This site on a Pseudomonas YebG family protein asks a binder to handle oil and charge side by side. A hydrophobic patch lies among helices rich in glutamate, next to a loop that carries both acidic and basic groups. All structures here are computed, and any effect on binding is a prediction, not a measurement.

Target sequence: MAVEVLYRSSRDPECLMTNKADAEAHDRMLEVGENLATVFRHVLPSMSEENAETLGIFLSKRRSELVAAIKKDPSAILDLIKSDEAPGGSVVHLASAS

Starting binder sequence: QNLFSLLASSENPEVQKQEGAVYKVFTAPPGEADKPLDKLARAVVNNPEAEALLADPDEIEGLTEEERFRYLRRRFKRWRFAYRYRRRRRRQ

Backbone model:
């Protein structure tokens, strides 16, 4: 009899993963995305919730690159556009295979 | 097993009732989620079986009722954000 251990994302209860670090990374991505979306709609109250969330998630997934660009080379912010075509690194979540 | 089917399969009618409340939170228009969030969080904090399904027991251990309410409300708001993210991904 095999015991299966699954990690449920606290911010996304339908996300089950076999790796705790992946679940934590998913939660962190969602937290940053949600906070960014809140900031965007504070500045632009007429922005749709969907657009703010799309922008927030886009930047959250690329937060390391954004922070590096802000610190070192502001023109590198535009490089985030390139990662939209082929996001860096392959993200494989075994929980999605259910 | 997703969250909605888990709630719907409960033997307790008060827990089953929360399926609709969760849906209202998830689908509430911008600026209109506060009332559904308050209602859901209050209903759950007052129902130990629902709280056991929807909260992490380690995270609410030792908290007062009002602290558990605020924890649940924040948790459901975050769930709403994740739900909308997944819905958007499916359309792509």
């Amino acid at each position: 009899m095999a015991v299966e251990v699954l990690y449920r994302s606290s911010r996304d209860p339908e996300c089950l993963m076999t790796n705790k670090a992946d679940a934590e990374a998913h939660d962190r991505m969602l937290e940053v995305g949600e906070n960014l979306a809140t900031v965007f709609r504070h500045v632009l109250p007429s922005m749709s919730e969907e657009n703010a969330e799309t922008l927030g998630i886009f930047l959250s997934k690329r937060r390391s690159e954004l922070v590096a660009a802000i610190k070192k080379d502001p023109s590198a912010i535009l490089d985030l556009i390139k990662s939209d075509e082929a996001p860096g690194g392959s993200v494989v979540h075994l929980a999605s295979a259910s | 097993q997703n969250l909605f089917s888990l709630l719907a399969s409960s033997e307790n009618p008060e827990v089953q009732k929360q399926e609709g409340a969760v849906y209202k939170v998830f689908t509430a228009p911008p600026g209109e989620a506060d009332k559904p969030l308050d209602k859901l969080a209050r209903a759950v904090v007052n129902n130990p079986e629902a709280e056991a399904l929807l909260a992490d027991p380690d995270e609410i251990e030792g908290l007062t009722e009002e602290e558990r309410f605020r924890y649940l409300r924040r948790r459901f708001k975050r769930w709403r954000f994740a739900y909308r993210y997944r819905r958007r991904r499916r359309r792509q």

The binder meets the site mainly through its fifth helix, where Phe81 and Tyr85 cover the patch around target Leu30 and Ile57. Each round edits the parent sequence, meaning the best design so far, and is judged against it.

Round 1 changes binder Trp79 to Gln and Arg84 to Lys. The tryptophan lies against target Arg11 and Pro13 and hydrogen-bonds to the Ser10 backbone, while the arginine pairs with target Glu49 and Glu53. These edits tend to worsen predicted binding. No reliable pose emerges, so the loss cannot be traced to either edit.

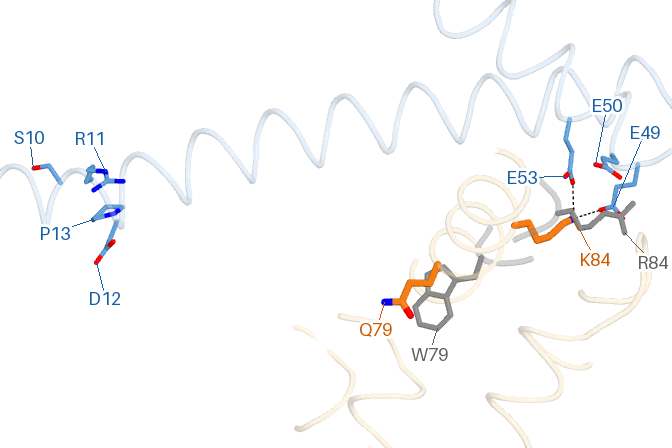
Trp79 to Gln and Arg84 to Lys near target Arg11, Pro13, Glu49 and Glu53, with old side chains gray, new ones orange and target residues blue. Only one of the repeated predictions is pictured each time, with dashes for its possible hydrogen bonds; only those that persist from model to model count as bonds in the text.

Round 2 changes Trp79, on the target loop, to Leu, and Phe81, which rests on target Leu30, Gly33, Glu34, Glu53 and Ile57, to Trp. Carrying both, the binder is expected to attach about as firmly as before. The pose shifts: Leu79 meets target Val3, and Trp81 lies along Asp27, Leu30 and Glu31 and hydrogen-bonds to Glu34. New contacts may offset the lost ones. The parent stays.

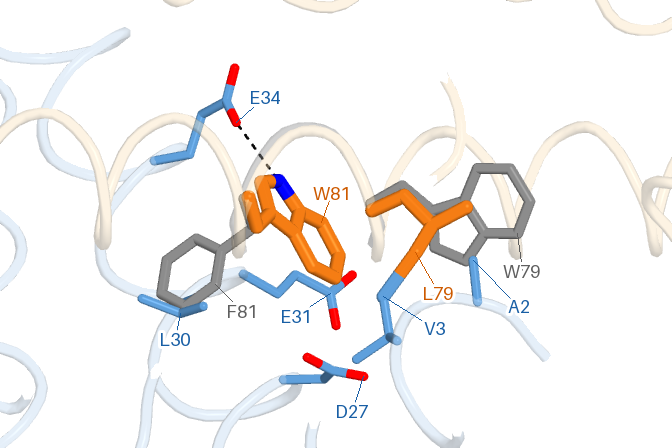
Phe81 to Trp and Trp79 to Leu near target Val3, Leu30 and Glu34, with the old binder laid onto the new pose.

Round 3 changes Asn2, a loop residue that only grazes target Glu14, to Ser. With this edit, predicted binding is far better. Serine also just brushes Glu14, but the backbone of binder Leu3 now hydrogen-bonds to that glutamate. A smaller side chain may let the chain end settle closer, though the contacts hardly explain so large a gain. Ser2 is carried forward.

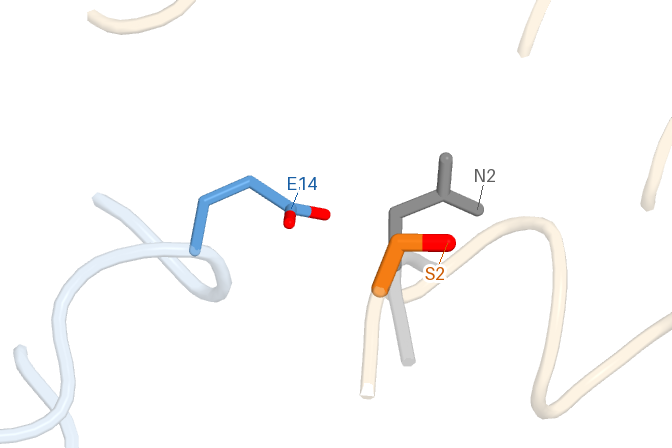
Asn2 to Ser beside target Glu14.

Round 4 changes Arg86 to Asn. This fifth-helix arginine lies against target Asp12 and Glu14 and forms a salt bridge with Asp12. The resulting complex is predicted to be looser than the parent's. Asn86 hydrogen-bonds to Asp12 and binder Arg90 picks up Glu14, but the Leu3 backbone bond goes. A short, neutral amide is probably a poor substitute for a cation between acids.

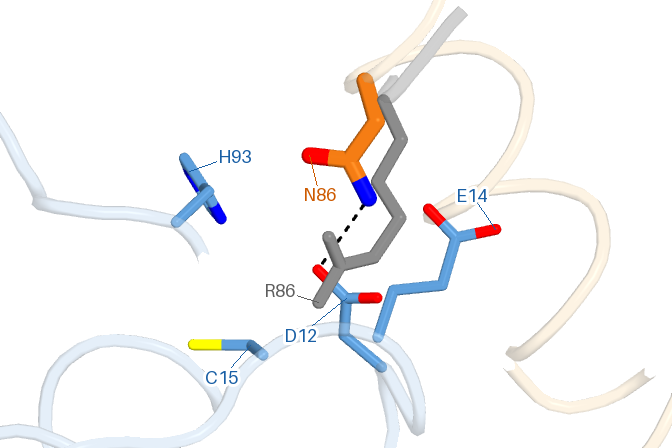
Arg86 to Asn near target Asp12 and Glu14.

Round 5 changes Gly31 to Ala and Trp79 to Phe. The glycine, in the third helix, makes a backbone hydrogen bond to target Glu49, and the tryptophan still holds the loop. When the pair is modeled, the complex is greatly destabilized, with no dependable pose. Phenylalanine lacks the indole NH and alanine may crowd a close approach, so either could be responsible.

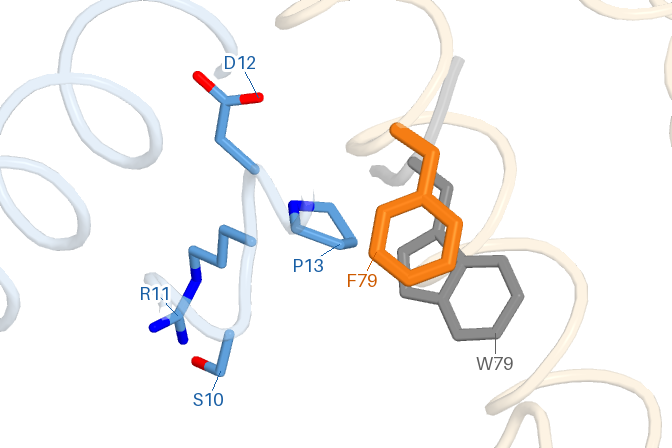
Trp79 to Phe beside target Ser10, Arg11 and Pro13.

Round 6 changes Pro36, a third-helix residue with no lasting target contact, to Leu, and Arg78, which presses against the like-charged target Arg11, to Glu. The binder is now predicted to bind more readily. Glu78 forms a salt bridge with Arg11 and Ser2 settles on Glu14, although the Leu3 backbone bond is lost. Turning repulsion into attraction is a plausible reason, but Leu36, still off the interface, could act indirectly. Both edits enter the parent sequence.

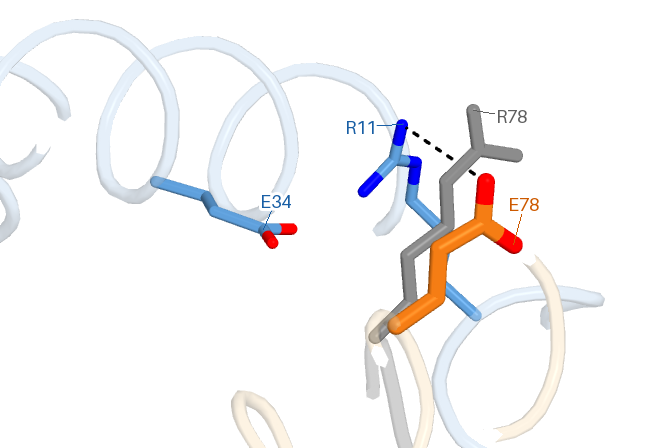
Arg78 to Glu near target Arg11 and Glu34.

Round 7 changes Pro30, which rests on target Arg41 and Glu49 from the third helix, to Ala, and Arg90, in only glancing contact with target Glu14, to Lys. Together they tend to improve predicted binding. Ala30 stays against Glu49 and hydrogen-bonds to it through the backbone, while Lys90 makes no persistent contact. Alanine has the backbone NH that proline lacks, which may explain the gain, though neither edit is tested alone. Both are kept.

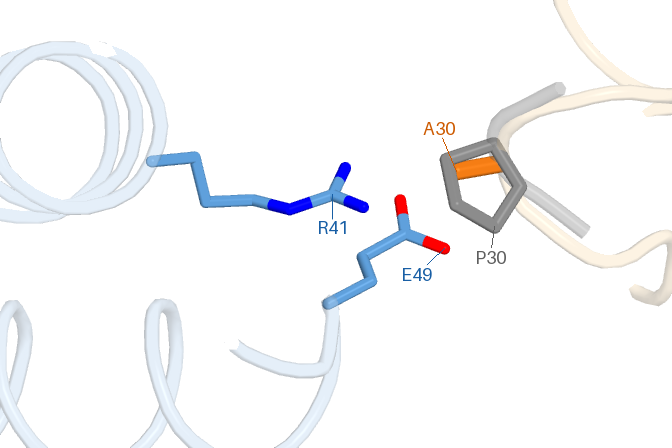
Pro30 to Ala near target Arg41 and Glu49.

Round 8 changes Glu78, the partner of target Arg11, to Lys, and Ala82, tucked against target Asp12, to Leu. So edited, the binder is expected to attach much less firmly, and no credible pose is found. Lysine would restore a like charge beside Arg11, but the starting design docks with arginine there, so leucine's bulk may matter too.

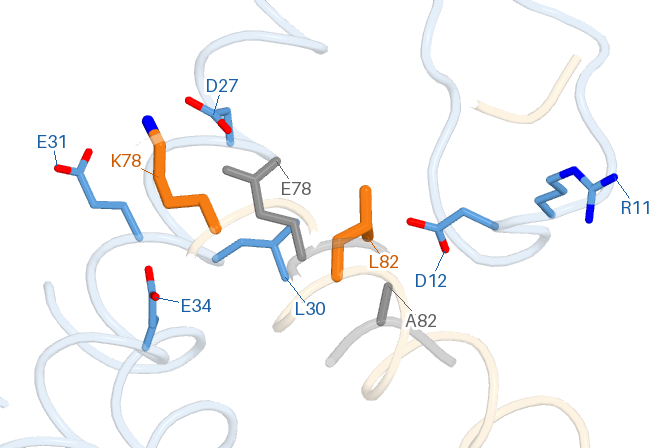
Glu78 to Lys and Ala82 to Leu near target Arg11, Asp12 and Leu30.

Round 9 changes Trp79 to Leu and Arg86 to Tyr, at the positions facing target Ser10 to Pro13 and target Asp12 and Glu14, respectively. Predicted binding is far poorer. The pose moves, neither new residue keeps hold of the target, and binder Ser2 and Arg75 lose contacts with the loop. Leu79 is tolerated alongside Trp81 in round 2, so its cost may depend on what else changes.

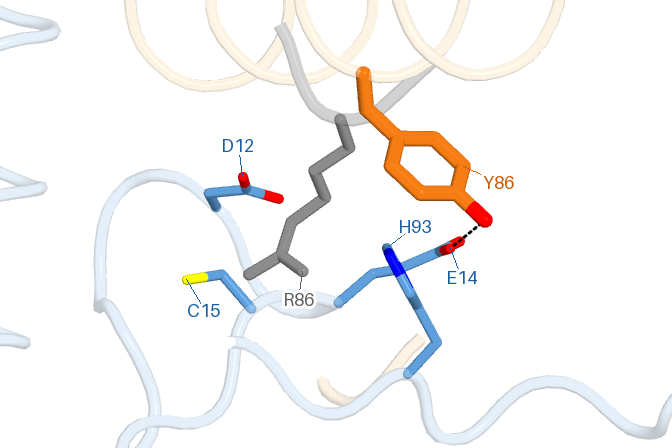
Arg86 to Tyr near target Asp12 and Glu14.

Round 10 changes Lys77, a fifth-helix residue paired with target Glu34, to Arg. The modeled complex is about as tight as the parent's. Arg77 keeps the salt bridge while coming near the positive target Arg11. Either cation seems able to serve Glu34, and the parent retains lysine.

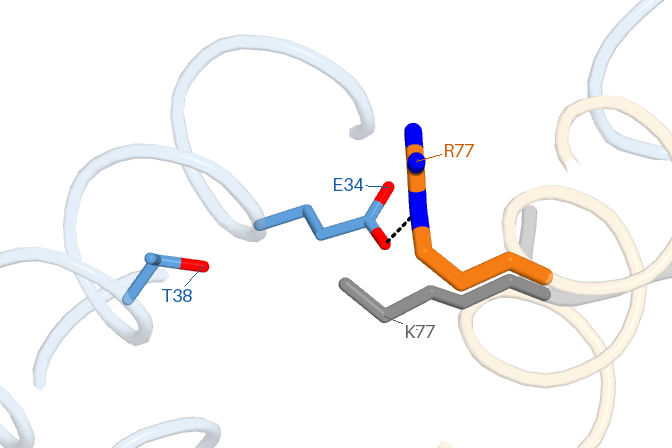
Lys77 to Arg near target Glu34 and Thr38.

Round 11 changes Ala30, backbone-bonded to target Glu49, to Val, and Lys77, the partner of target Glu34, to Asp. In the model, the complex is strongly destabilized. Val30 touches Arg41 and Glu49 without the hydrogen bond, and Asp77 scarcely reaches Glu34. The branched side chain may hold the backbone away, and an acid cannot replace the lost ion pair.

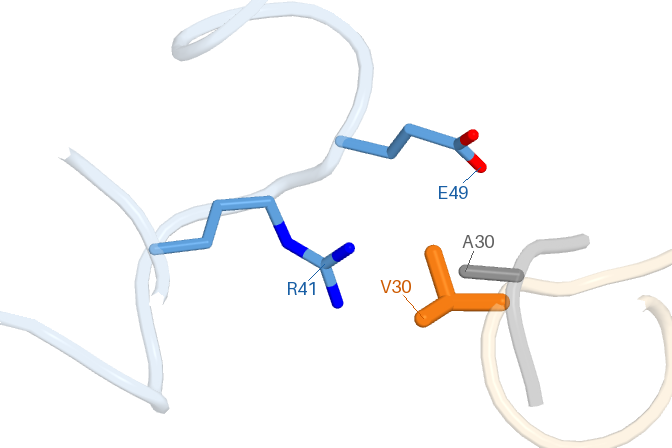
Ala30 to Val near target Arg41 and Glu49.

Round 12 changes Ala30 to Tyr and Arg84 to Gly. Both old residues contact target Glu49, and the arginine also pairs with Glu53. The binder is now expected to bind far less readily. Tyr30 lies on Arg41 and Glu49 without the backbone bond, Gly84 offers no contact, and binder Arg75 loses its bond to target Ser10. Lost charge pairing is a likely contributor, and glycine may also loosen the helix.

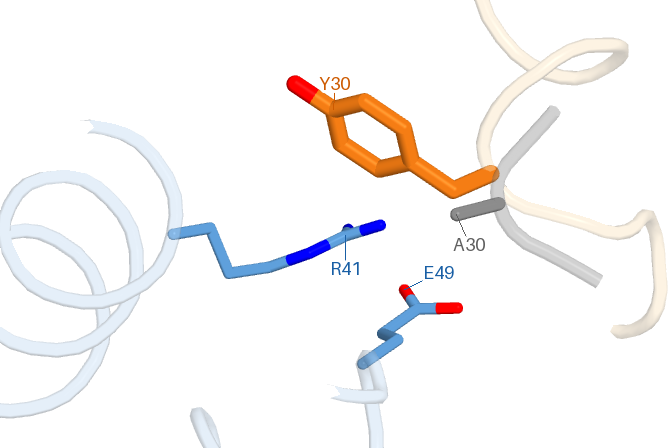
Ala30 to Tyr near target Arg41 and Glu49.

Round 13 changes Ala30, against target Glu49, to Glu, and Glu78, against target Arg11, to Asp. This combination tends to worsen predicted binding sharply, leaving no trustworthy pose. Glu30 would bring acid next to acid, and aspartate may be too short to pair well with Arg11, but their shares are unknown.

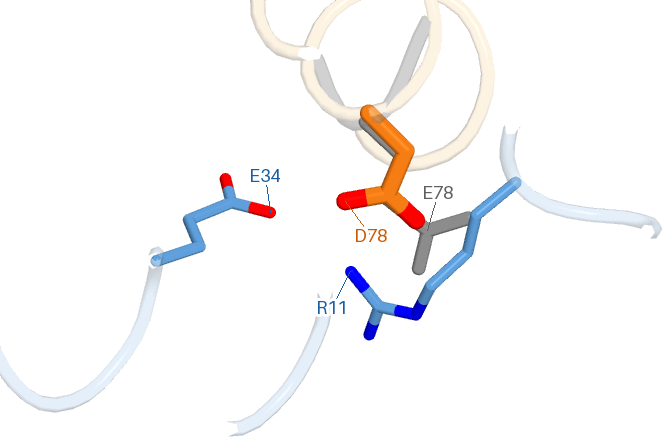
Glu78 to Asp near target Arg11 and Glu34, with the variant laid onto the earlier design's pose.

Round 14 changes Leu3, which sits on target Pro13 from the first helix, to Ala, and Arg75, which reaches from the fifth to hydrogen-bond with the target Ser10 backbone, to Asn. Carrying these, the binder is predicted to attach much more weakly. The pose shifts and neither replacement stays in touch with the target, probably because both are too short to reach the loop.

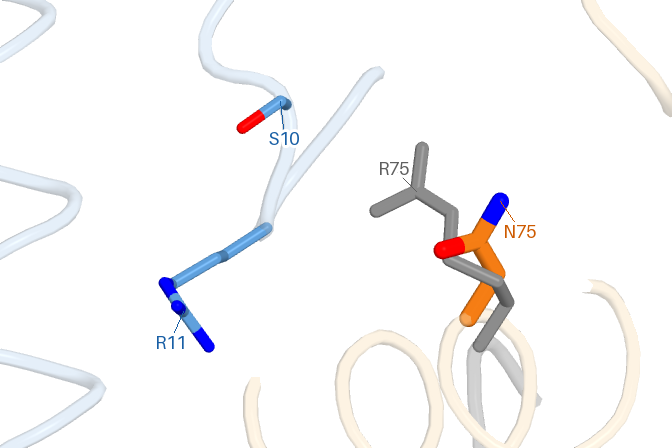
Arg75 to Asn near target Ser10 and Arg11.

Round 15 changes Tyr85 to Met and Arg86 to Asp. The tyrosine covers target Met29, Leu30 and Ile57 and hydrogen-bonds to Lys61, and the arginine pairs with target Asp12. With both edits, predicted binding is much poorer. Met85 keeps Leu30 and Ile57 but gives up Met29 and Lys61, while Asp86 sits close to the acidic Asp12 and Glu14. Reduced coverage and repulsion could both contribute.

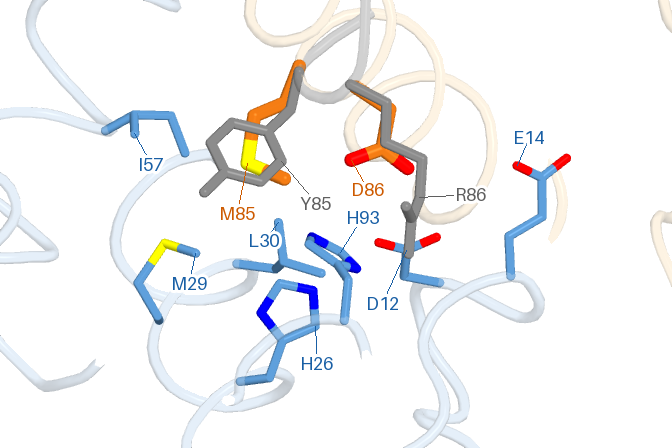
Tyr85 to Met and Arg86 to Asp near target Asp12, Glu14, Met29, Leu30 and Ile57.

Round 16 changes Arg84, salt-bridged to target Glu49 and Glu53, to Glu. The complex is predicted to be far looser than the parent's. The salt bridges vanish and Glu84 faces the like charge of Glu53. As the only edit, it is good evidence that this acidic stretch disfavors another acid.

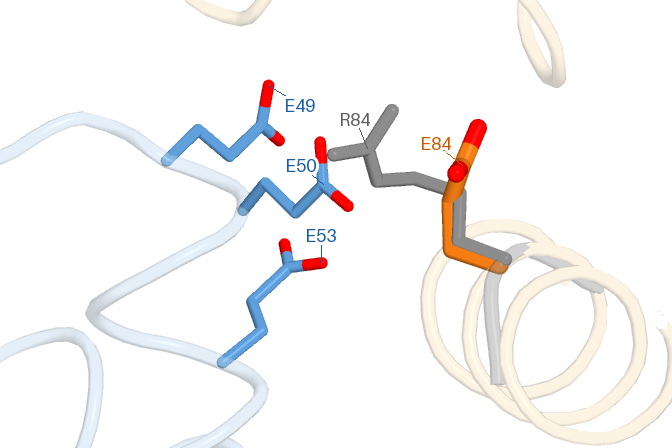
Arg84 to Glu near target Glu49, Glu50 and Glu53.

The best design overall comes from round 7 and carries Asn2 to Ser, Pro30 to Ala, Pro36 to Leu, Arg78 to Glu and Arg90 to Lys. Its interface is modeled with confidence, and its predicted binding is far better than that of the start.

Final binder sequence: QSLFSLLASSENPEVQKQEGAVYKVFTAPAGEADKLLDKLARAVVNNPEAEALLADPDEIEGLTEEERFRYLRRRFKEWRFAYRYRRRRKRQ

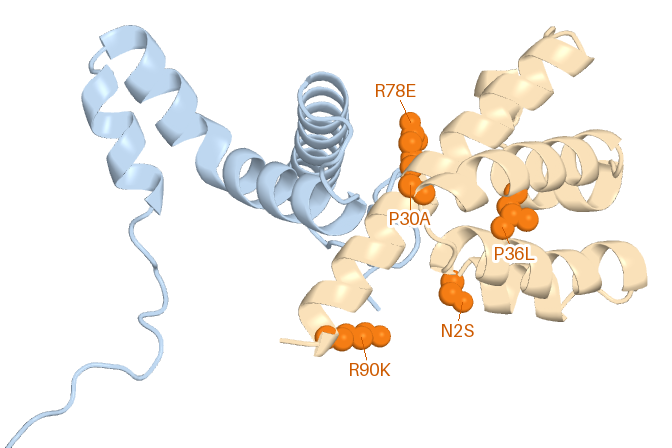
The whole final complex, with the target pale blue, the binder pale orange and side chains that differ from the start as orange spheres.

The predictions favor a helix that lays aromatics on the target's hydrophobic patch, here binder Phe81 and Tyr85, and matches the surrounding charges individually. Single edits support arginine at binder position 84 for target Glu49 and Glu53, arginine at 86 for Asp12, and either lysine or arginine at 77 for Glu34. Binder Arg80, Arg88 and Arg91 also pair with target glutamates but are untested. Serine is favored over asparagine at position 2.

On the less certain evidence of paired edits, the predictions favor Glu78 opposite target Arg11, Trp79, Arg75 and Leu3 to hold the loop in this pose, and alanine at 30 and 82, where the chains come close. They argue against acids facing the target's acids, shortened side chains along the loop, and added bulk at those close approaches.